A minibinder against a bacterial pyrophosphokinase

The surface covered by the binder was made largely of loops, which carried exposed aromatic and charged side chains and flanked a few short stretches of strand and helix. It belonged to 2-amino-4-hydroxy-6-hydroxymethyldihydropteridine pyrophosphokinase from Bacteroidota, an enzyme of folate synthesis.

Target sequence: MMNNKVFLQLGSNMGGREEYLQNAYKLLAEEIGAIQKESKIYESVPWGVENQNNFLNQVLEIQSEFSAEEVLEKVLQIEDKIGRIRNEKWGERIIDIDILFYNDLIVEKEGICIPHIHLQSRKFVLIPLHEIAPNFIHPKYNKTIDELLQECKDIESVEEYAV

Starting binder, a helical protein of 83 residues: RRARLSDVPFTEEERQFLSRELLRRVRRGYIIPDDPAERLLEEKGMPAEDARRLVREMFREAGSEEPAESPAEVLERFLRGAQ

This is the structural model for those sequences.
């Protein structure tokens, strides 16, 4: 029986953002696997985009027996479930759940990119990820999350979301 | 001739929606099925192949590691029909 280390990022910038993160958290725990670690929630201001709401961001480490492809399929289904509950005008998703890592797997093709493309340059990913896994090694760059964060040039504002 | 984003009349609400969805795509970093931006373009009469291509082109330009233009700037340029 395989036990896979999976890091996921949750993001929402529409409506009841905190509620949507909580709904996703619950469904991930039920459908993908046991949550091992969770970051605090962080708020970020999107770069260069006016008139867009700030994102709430959270990173989870999950232990899962599913393959990377199965995790992706389940994540997309969970996004759809939460979006249908909101009945959005254009069917847009109100929650994004992205795979950051699956273990030391490297897959880079359209439709799936693991490790997450460009995570090494995005503080809204690195800050919550660093909180829970500073010593995890990025399999492509052979650097710890701590090293990646220290080298990150992103000037995006990322702060703990007030409780 | 391949369709261009400037060939389609968008309301301000639709433009804000496209801007928001492009930002999402940039943050997510990969192509996902049932993209709402592609759906809107198709509903406005754009062939599916052109809708997918245009969203990919905007994503490629806005979603690089060190982009020269923000997602909003990329969208505005495509809406104007700029080269």
């Amino acid at each position: 029986m395989m036990n896979n280390k999976v890091f996921l990022q949750l993001g929402s910038n529409m409506g009841g953002r905190e509620e949507y993160l909580q709904n996703a958290y619950k469904l991930l725990a039920e459908e993908i696997g046991a949550i091992q670690k969770e970051s605090k929630i962080y708020e970020s201001v999107p770069w260069g985009v006016e008139n867009q709401n700030n994102f709430l961001n959270q990173v989870l480490e999950i232990q899962s027996e599913f393959s990377a492809e199965e995790v992706l399929e389940k994540v997309l289904q969970i996004e759809d479930k939460i979006g249908r509950i909101r009945n959005e005008k254009w069917g847009e998703r109100i929650i994004d759940i992205d795979i950051l890592f699956y273990n030391d797997l490297i897959v880079e093709k359209e439709g799936i990119c693991i490790p997450h493309i460009h995570l090494q340059s995005r503080k809204f990913v690195l800050i919550p990820l660093h909180e829970i896994a500073p010593n995890f090694i990025h399999p492509k760059y052979n650097k710890t999350i701590d090293e990646l964060l220290q080298e990150c040039k992103d000037i995006e504002s990322v702060e703990e979301y007030a409780v | 001739r391949r369709a261009r984003l400037s060939d389609v009349p968008f309301t301000e609400e639709e433009r804000q929606f496209l801007s928001r969805e492009l930002l999402r795509r940039v943050r997510r970093g990969y192509i996902i099925p049932d993209d709402p931006a592609e759906r809107l373009l198709e509903e406005k009469g754009m062939p599916a192949e052109d809708a997918r291509r245009l969203v990919r082109e905007m994503f490629r330009e806005a979603g690089s590691e060190e982009p020269a233009e923000s997602p909003a700037e990329v969208l505005e340029r495509f809406l104007r029909g700029a080269q």

All structures and shifts in binding described here were computed, and none was measured. Each step changed the parent, meaning the best design up to that point, and was judged against it. Changes always refer to binder residues.

The first step, p.Arg27Val, was expected to hurt binding severely. In the parent, this arginine of helix 1 lay against the target's Phe55 and Phe124 and hydrogen-bonded to its Asn57, while its backbone bonded to His116 and Arg122. With valine, no reliable complex could be modelled. A short, branched side chain probably could neither span the aromatic rings nor supply a polar tip.

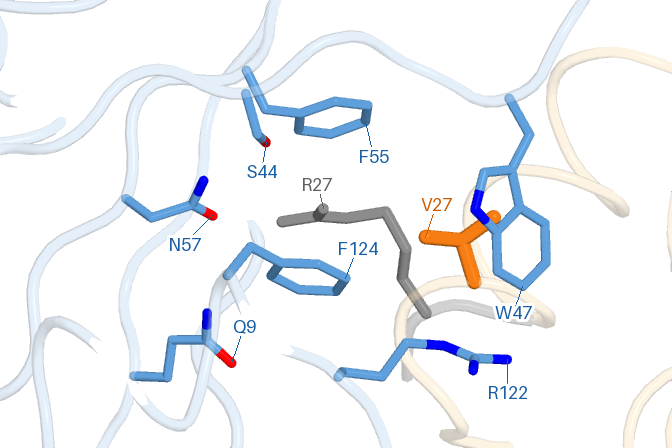
The site of p.Arg27Val, with the old side chain in gray, the new one in orange and target residues, including Phe55, Asn57 and Phe124, in blue. Here and below, any dashes link polar atoms that lie close in one sampled model; only those that persist from model to model count as bonds in the text.

With p.Ser19Thr + p.Leu23Lys + p.Arg39Lys + p.Ala72Ile, predicted affinity fell. Leu23, in helix 1, had nestled against the target's Pro46, Val49, Gln52 and Phe55, whereas lysine only grazed the nearby loop. Lys39 lost the arginine's hydrogen bond to the backbone of target Trp90, and Thr19 and Ile72 contributed little contact. Placing a charge on a mostly nonpolar patch was a plausible cost, though it was not tested alone.

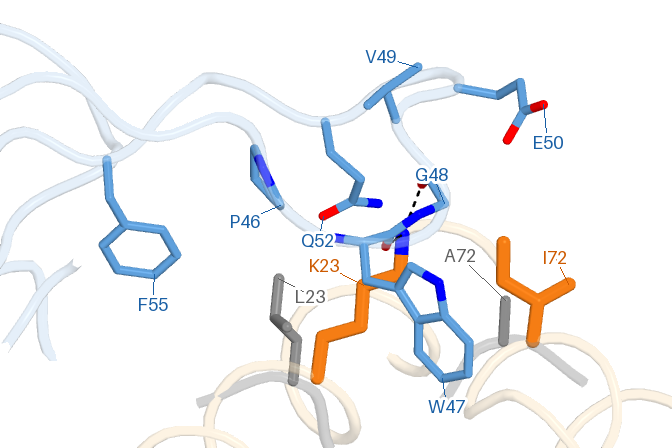
The changes p.Leu23Lys and p.Ala72Ile beside target Pro46, Val49, Glu50, Gln52 and Phe55.

The combination p.Glu14Pro + p.Leu23Asn + p.Arg27Lys + p.Ala72Val lowered predicted affinity sharply. Its placement on the target was too uncertain for contacts to be read. It had removed both the leucine's nonpolar surface and the arginine's flat guanidinium group, and had put proline into helix 1 where Glu14 touched target Trp90. Any of these could have contributed.

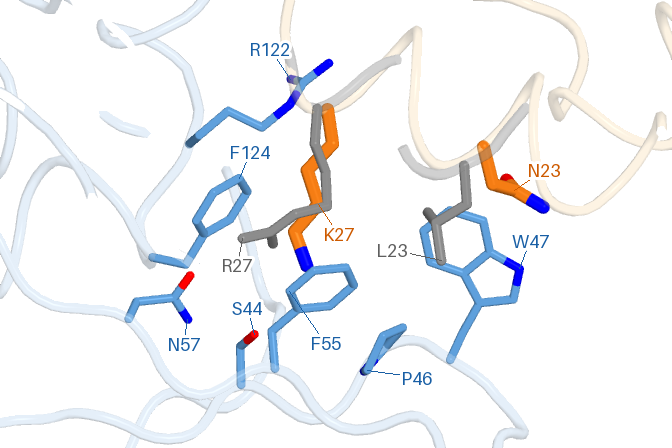
The changes p.Arg27Lys and p.Leu23Asn near target Pro46, Phe55, Asn57 and Phe124.

Next, p.Glu13Asn + p.Glu21Met + p.Pro36His + p.Ser64Val was expected to help, and the variant became the parent. Met21 now rested on the target's Glu92. His36, in helix 2, lay against target Trp90 and Gly91 and bonded to the glycine's backbone, while the main chain of Val64 bonded to target Arg122. Asn13 gave up the glutamate's contact with Trp90. Closer fitting at several points may have outweighed that loss, but no single change could be credited.

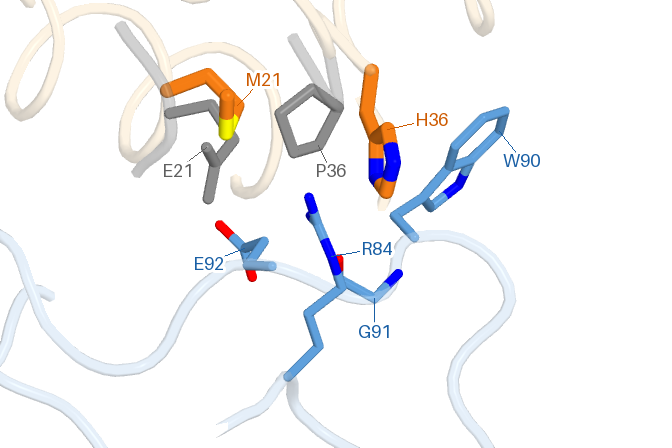
The changes p.Pro36His and p.Glu21Met beside target Trp90, Gly91 and Glu92.

A large fall in predicted affinity followed p.Leu23Tyr + p.Arg28Ala + p.Arg52Pro + p.Glu65Arg. No dependable binding mode emerged. In the parent, Arg28 had formed salt bridges with the target's Glu79, Asp96 and Asp98, Arg52 had paired with its Glu110, and Glu65 had bonded along its loop from His118 to Arg122. The step disturbed all these sites and enlarged residue 23, so the cause remained unresolved.

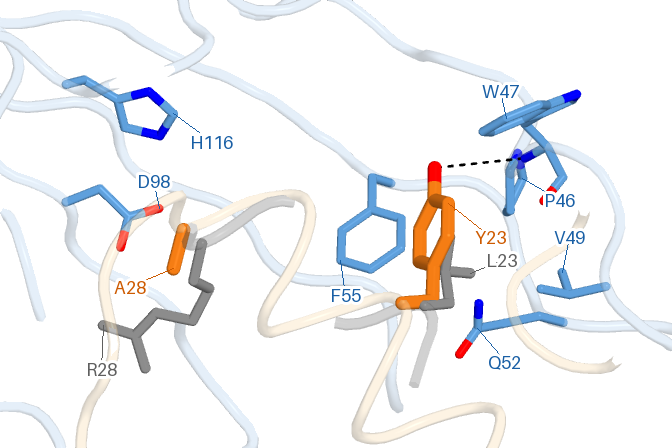
The changes p.Leu23Tyr and p.Arg28Ala with target Pro46, Phe55, Asp98 and His116.

The set p.Phe17Glu + p.Arg27Lys + p.Glu43Ile + p.Pro71Ala was also expected to hurt badly. The model could not place it with confidence. Phe17 and Glu43 had both leaned on the target's Trp90, and Glu43 had paired with its Lys89, whereas Pro71 had made only glancing contact. Lysine kept the charge at position 27, but that was not enough to preserve the complex alongside the other changes.

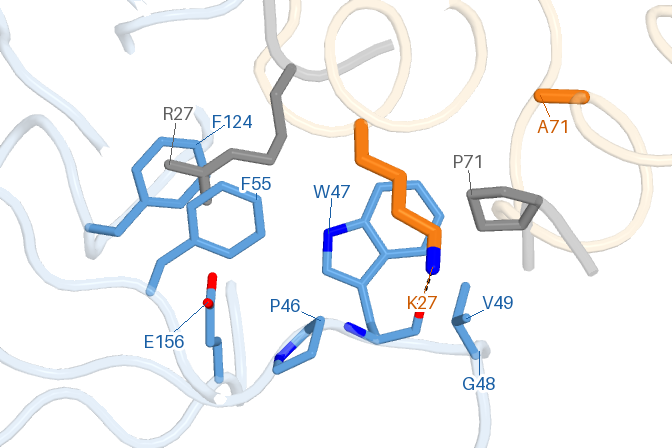
The changes p.Arg27Lys and p.Pro71Ala near target Trp47, Val49, Phe55 and Phe124.

For p.Leu23Lys + p.Gly29Tyr + p.Arg39Leu + p.Ser70Asn, predicted affinity dropped steeply. Again the complex was poorly defined. Gly29 had sat in the loop after helix 1, just within reach of the target's His116 and Ile117, where a tyrosine may have lacked room. The leucine at 23 was also gone, as were the side chains that had met target Trp90 from position 39 and target Trp47 and Gly48 from position 70.

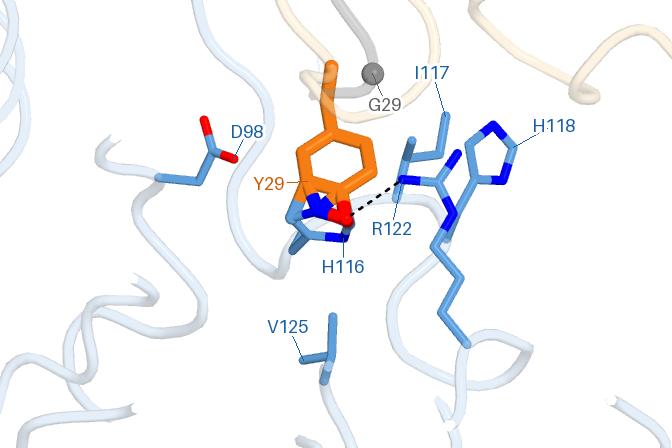
The change p.Gly29Tyr beside target His116, Ile117 and His118.

On its own, p.Arg28Lys was expected to weaken binding greatly. Lysine, at the end of helix 1, retained salt bridges to the target's Glu79 and Asp98 and the bond to its Ile97 backbone, but no longer engaged Asp96. The binder's Val64 and Glu65 also lost backbone bonds to the target. Charge alone seemed insufficient here, probably because a guanidinium group can spread hydrogen bonds across more carboxylates than a compact ammonium group.

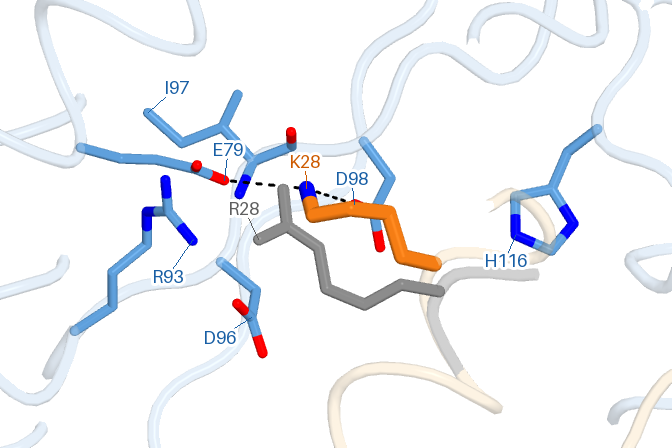
The change p.Arg28Lys among target Glu79, Asp96, Ile97 and Asp98.

Predicted affinity fell heavily with p.Arg56Tyr. This arginine in helix 3 had formed a salt bridge with the target's Glu110, and the neutral tyrosine found no lasting partner. The binder's Leu23 also lost contact with target Pro46 and Gln52, and its Gly63 lost a bond to target His118. These wider losses suggested that the ion pair had helped to hold the whole binder in position.

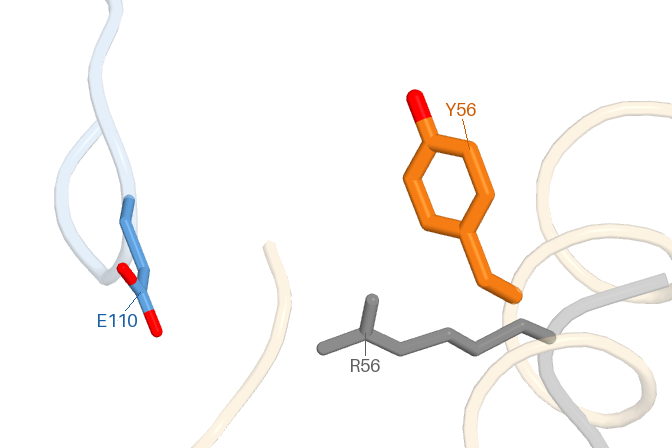
The change p.Arg56Tyr opposite target Glu110.

The step p.Arg27Ser + p.Arg28Asn + p.Glu65His + p.Ser70Trp brought a major decline in predicted affinity. It yielded no trustworthy arrangement of the two proteins. Serine and asparagine could offer hydrogen bonds, but lacked the reach and charge that the arginines had brought to the target's aromatic rings and acidic cluster. The changes at binder loop positions 65 and 70 may have added to the cost.

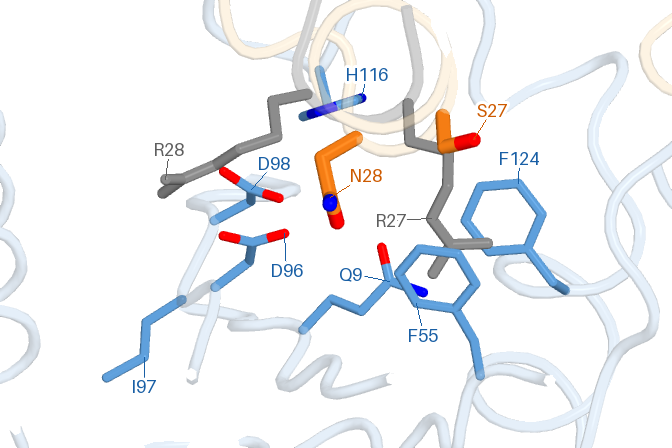
The changes p.Arg28Asn and p.Arg27Ser near target Phe55, Asp96, Asp98 and Phe124, with the variant laid onto the parent's pose.

The single change p.Arg28Ile was expected to hurt considerably. Isoleucine touched the target's Asp98, His116 and Phe124, but all of the arginine's salt bridges disappeared, and the binder's Arg27 lost its backbone bond to His116. Nonpolar contact apparently could not make up for leaving the carboxylates without this partner. Taken with the lysine result, this pointed to a need for both the charge and the shape of arginine.

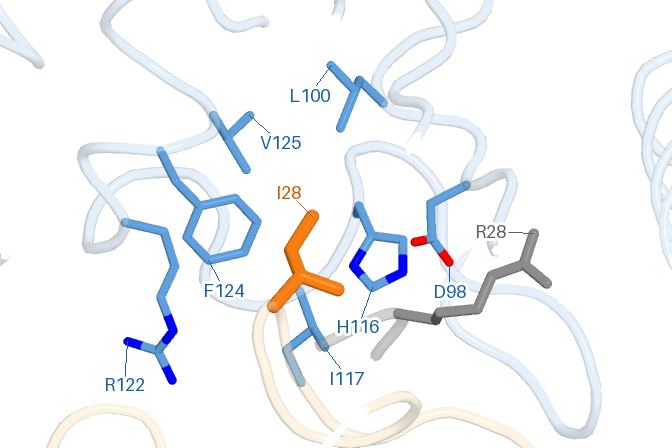
The change p.Arg28Ile near target Asp98, His116 and Phe124, with the parent binder laid onto the new pose.

With p.His36Pro, which restored the starting residue, predicted affinity rose, giving a new parent. Proline still lay against the target's Trp90 and Gly91, although the hydrogen bond was gone. The binder's Arg24 gained a salt bridge to target Glu92 and ceased to press on target Arg93. Proline often suits the beginning of a helix, and may have steadied helix 2. The histidine therefore seemed unlikely to have driven the earlier gain.

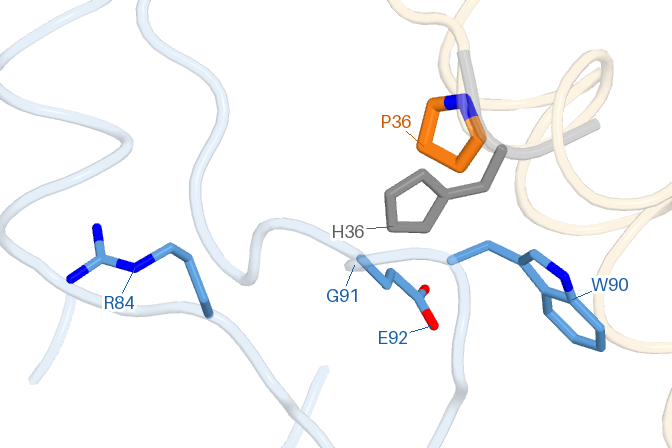
The change p.His36Pro beside target Arg84, Trp90, Gly91 and Glu92.

Introducing p.Phe17Arg cut predicted affinity substantially. The phenylalanine in helix 1 had rested on the target's Glu88, Trp90 and Glu92. Despite the acidic neighbors, arginine merely brushed Glu92 and formed no salt bridge. The binder's Pro36 also lost contact with Trp90, and its Arg24 lost the pairing with Glu92. A nonpolar ring beside the tryptophan seemed more useful here than a complementary charge.

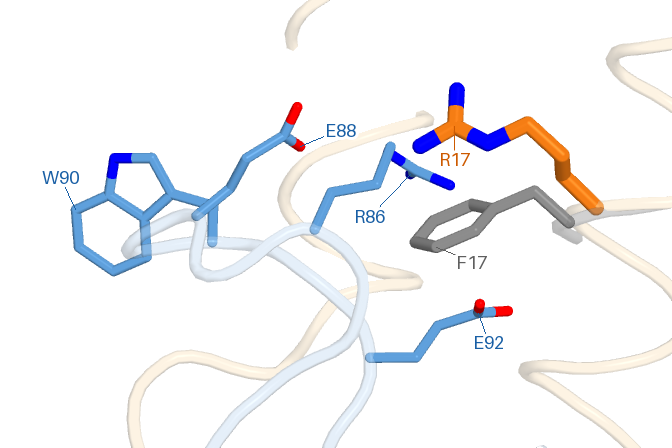
The change p.Phe17Arg with target Glu88, Trp90 and Glu92.

The group p.Gln16Arg + p.Ser19Thr + p.Arg39Pro + p.Ala72Glu was expected to help, and was carried forward as the parent. Positions 16, 19 and 72 had previously only skimmed the target. Now Arg16 lay on its Asn51 and made a backbone bond to its Gln52, Thr19 fitted against its Val49 and Gln52, and Glu72 touched Val49 and bonded to the backbone of its Glu50. Pro39 stayed on target Trp90, and the binder's Asp34 gained a salt bridge to target Arg93. Fuller coverage of the loops probably contributed, though the changes were judged together.

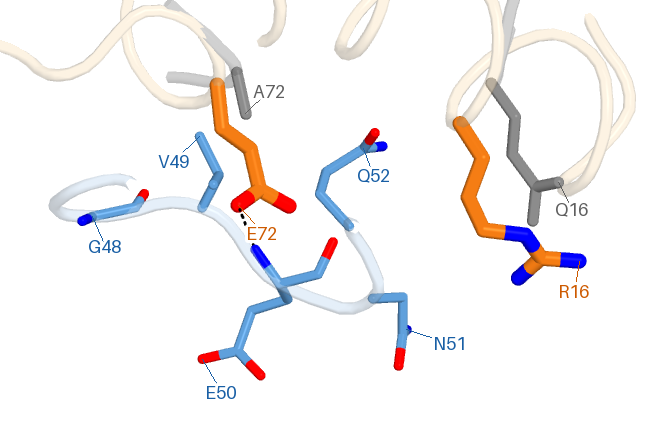
The changes p.Ala72Glu and p.Gln16Arg along the target loop from Gly48 to Gln52.

Reversing one of these with p.Pro39Arg made predicted affinity fall sharply. Proline in helix 2 had sat against the target's Trp90, which arginine now scarcely reached. The salt bridge from the binder's Asp34 to target Arg93 vanished, as did backbone bonds from binder residues 64 and 65. This isolated Pro39 as important in this parent, perhaps because its rigid ring both fitted the tryptophan and set the local backbone.

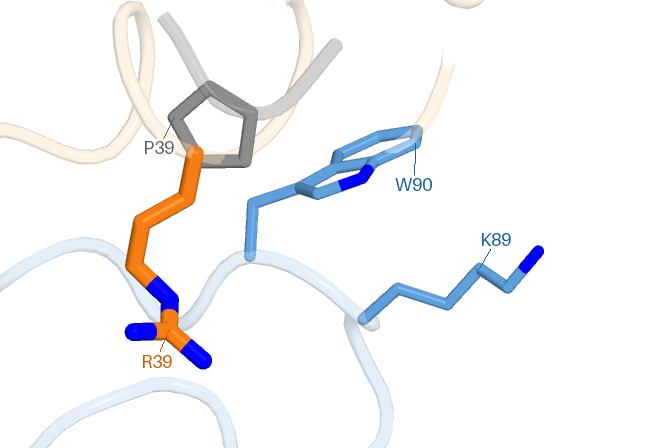
The change p.Pro39Arg beside target Lys89 and Trp90.

A much lower predicted affinity came from p.Arg20Leu + p.Arg24Gln + p.Arg27Trp + p.Gly29Val. The binder's position could no longer be established. Arg20 had paired with the target's Glu92, and Arg24 with its Glu92 and Asp96. Stripping these charges and that of Arg27 from helix 1 probably spoiled its match to an acidic surface, while the bulkier residues at 27 and 29 may have crowded it.

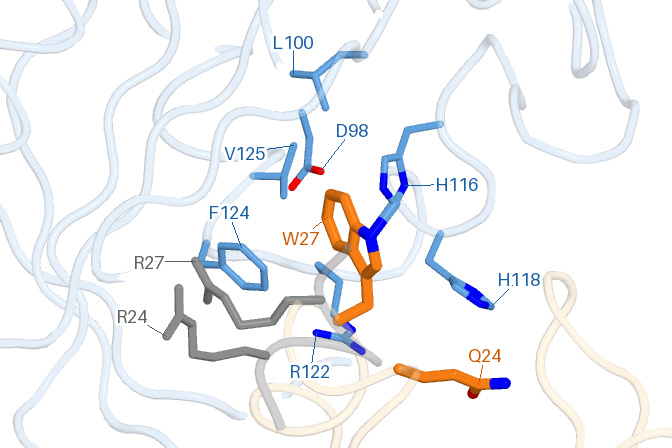
The changes p.Arg27Trp and p.Arg24Gln with target Asp98, His116, Arg122 and Phe124.

The change p.Val64Tyr was expected to hurt markedly. Valine had engaged the target's Arg122 through its backbone. Tyrosine reached further, touching target Arg122, Phe124 and Glu156 and hydrogen-bonding to the last. However, the neighboring binder residues Gly63 and Glu65 lost their backbone bonds to target His118. The large ring appeared to win its own contacts by displacing the loop that carried it.

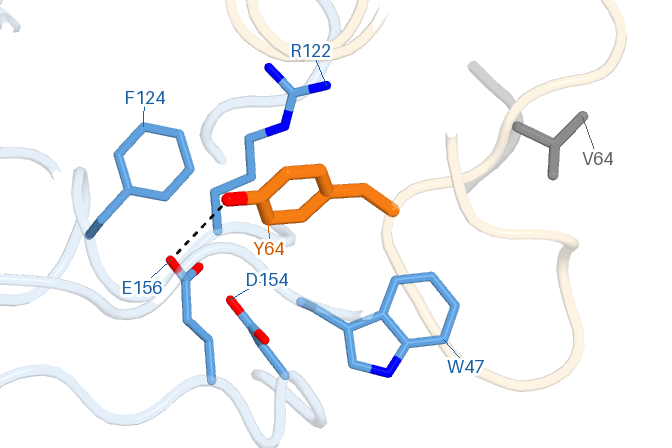
The change p.Val64Tyr near target Arg122, Phe124 and Glu156, with the parent binder laid onto the new pose.

The best design overall carried p.Glu13Asn + p.Gln16Arg + p.Ser19Thr + p.Glu21Met + p.Arg39Pro + p.Ser64Val + p.Ala72Glu. Its predicted affinity was far above that of the starting binder, and its interface was modelled with confidence.

Final binder: RRARLSDVPFTENERRFLTRMLLRRVRRGYIIPDDPAEPLLEEKGMPAEDARRLVREMFREAGVEEPAESPEEVLERFLRGAQ

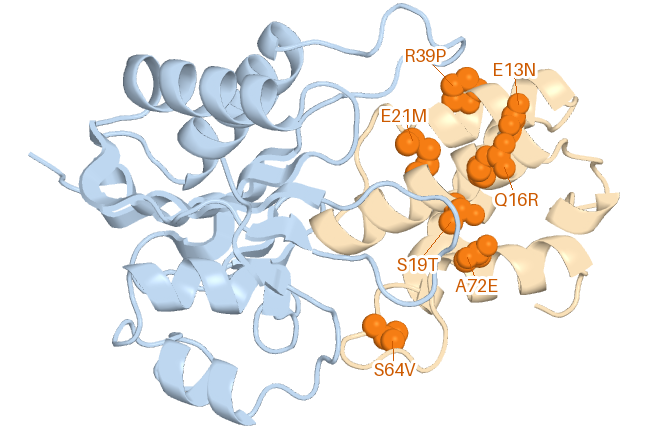
The whole final complex, with the target in pale blue, the binder in pale orange and side chains that differ from the start as orange spheres.

The predictions favored a binder whose first helix presented arginines to this target. Binder Arg28 served the cluster of Glu79, Asp96 and Asp98, where neither lysine nor isoleucine could replace it, and Arg27 lay across Phe55 and Phe124 while bonding to Asn57. Arg20 and Arg24 supplied further salt bridges, although they were not tested singly. From helix 3, Arg56 provided a positive partner for target Glu110.

Around target Trp90, the predictions favored nonpolar rings, namely binder Phe17, Pro36 and Pro39. Leucine at 23 and close contact from positions 16, 19 and 72 were preferred along the target loop from Pro46 to Gln52, on evidence from combined changes only. A compact residue at 64 suited the binder loop that bonded to target His118 and Arg122. The changes to avoid were shortening or neutralizing the key arginines, exchanging the rings at 17 or 39 for arginine, and adding bulk that gained local contacts at the expense of neighboring backbone bonds.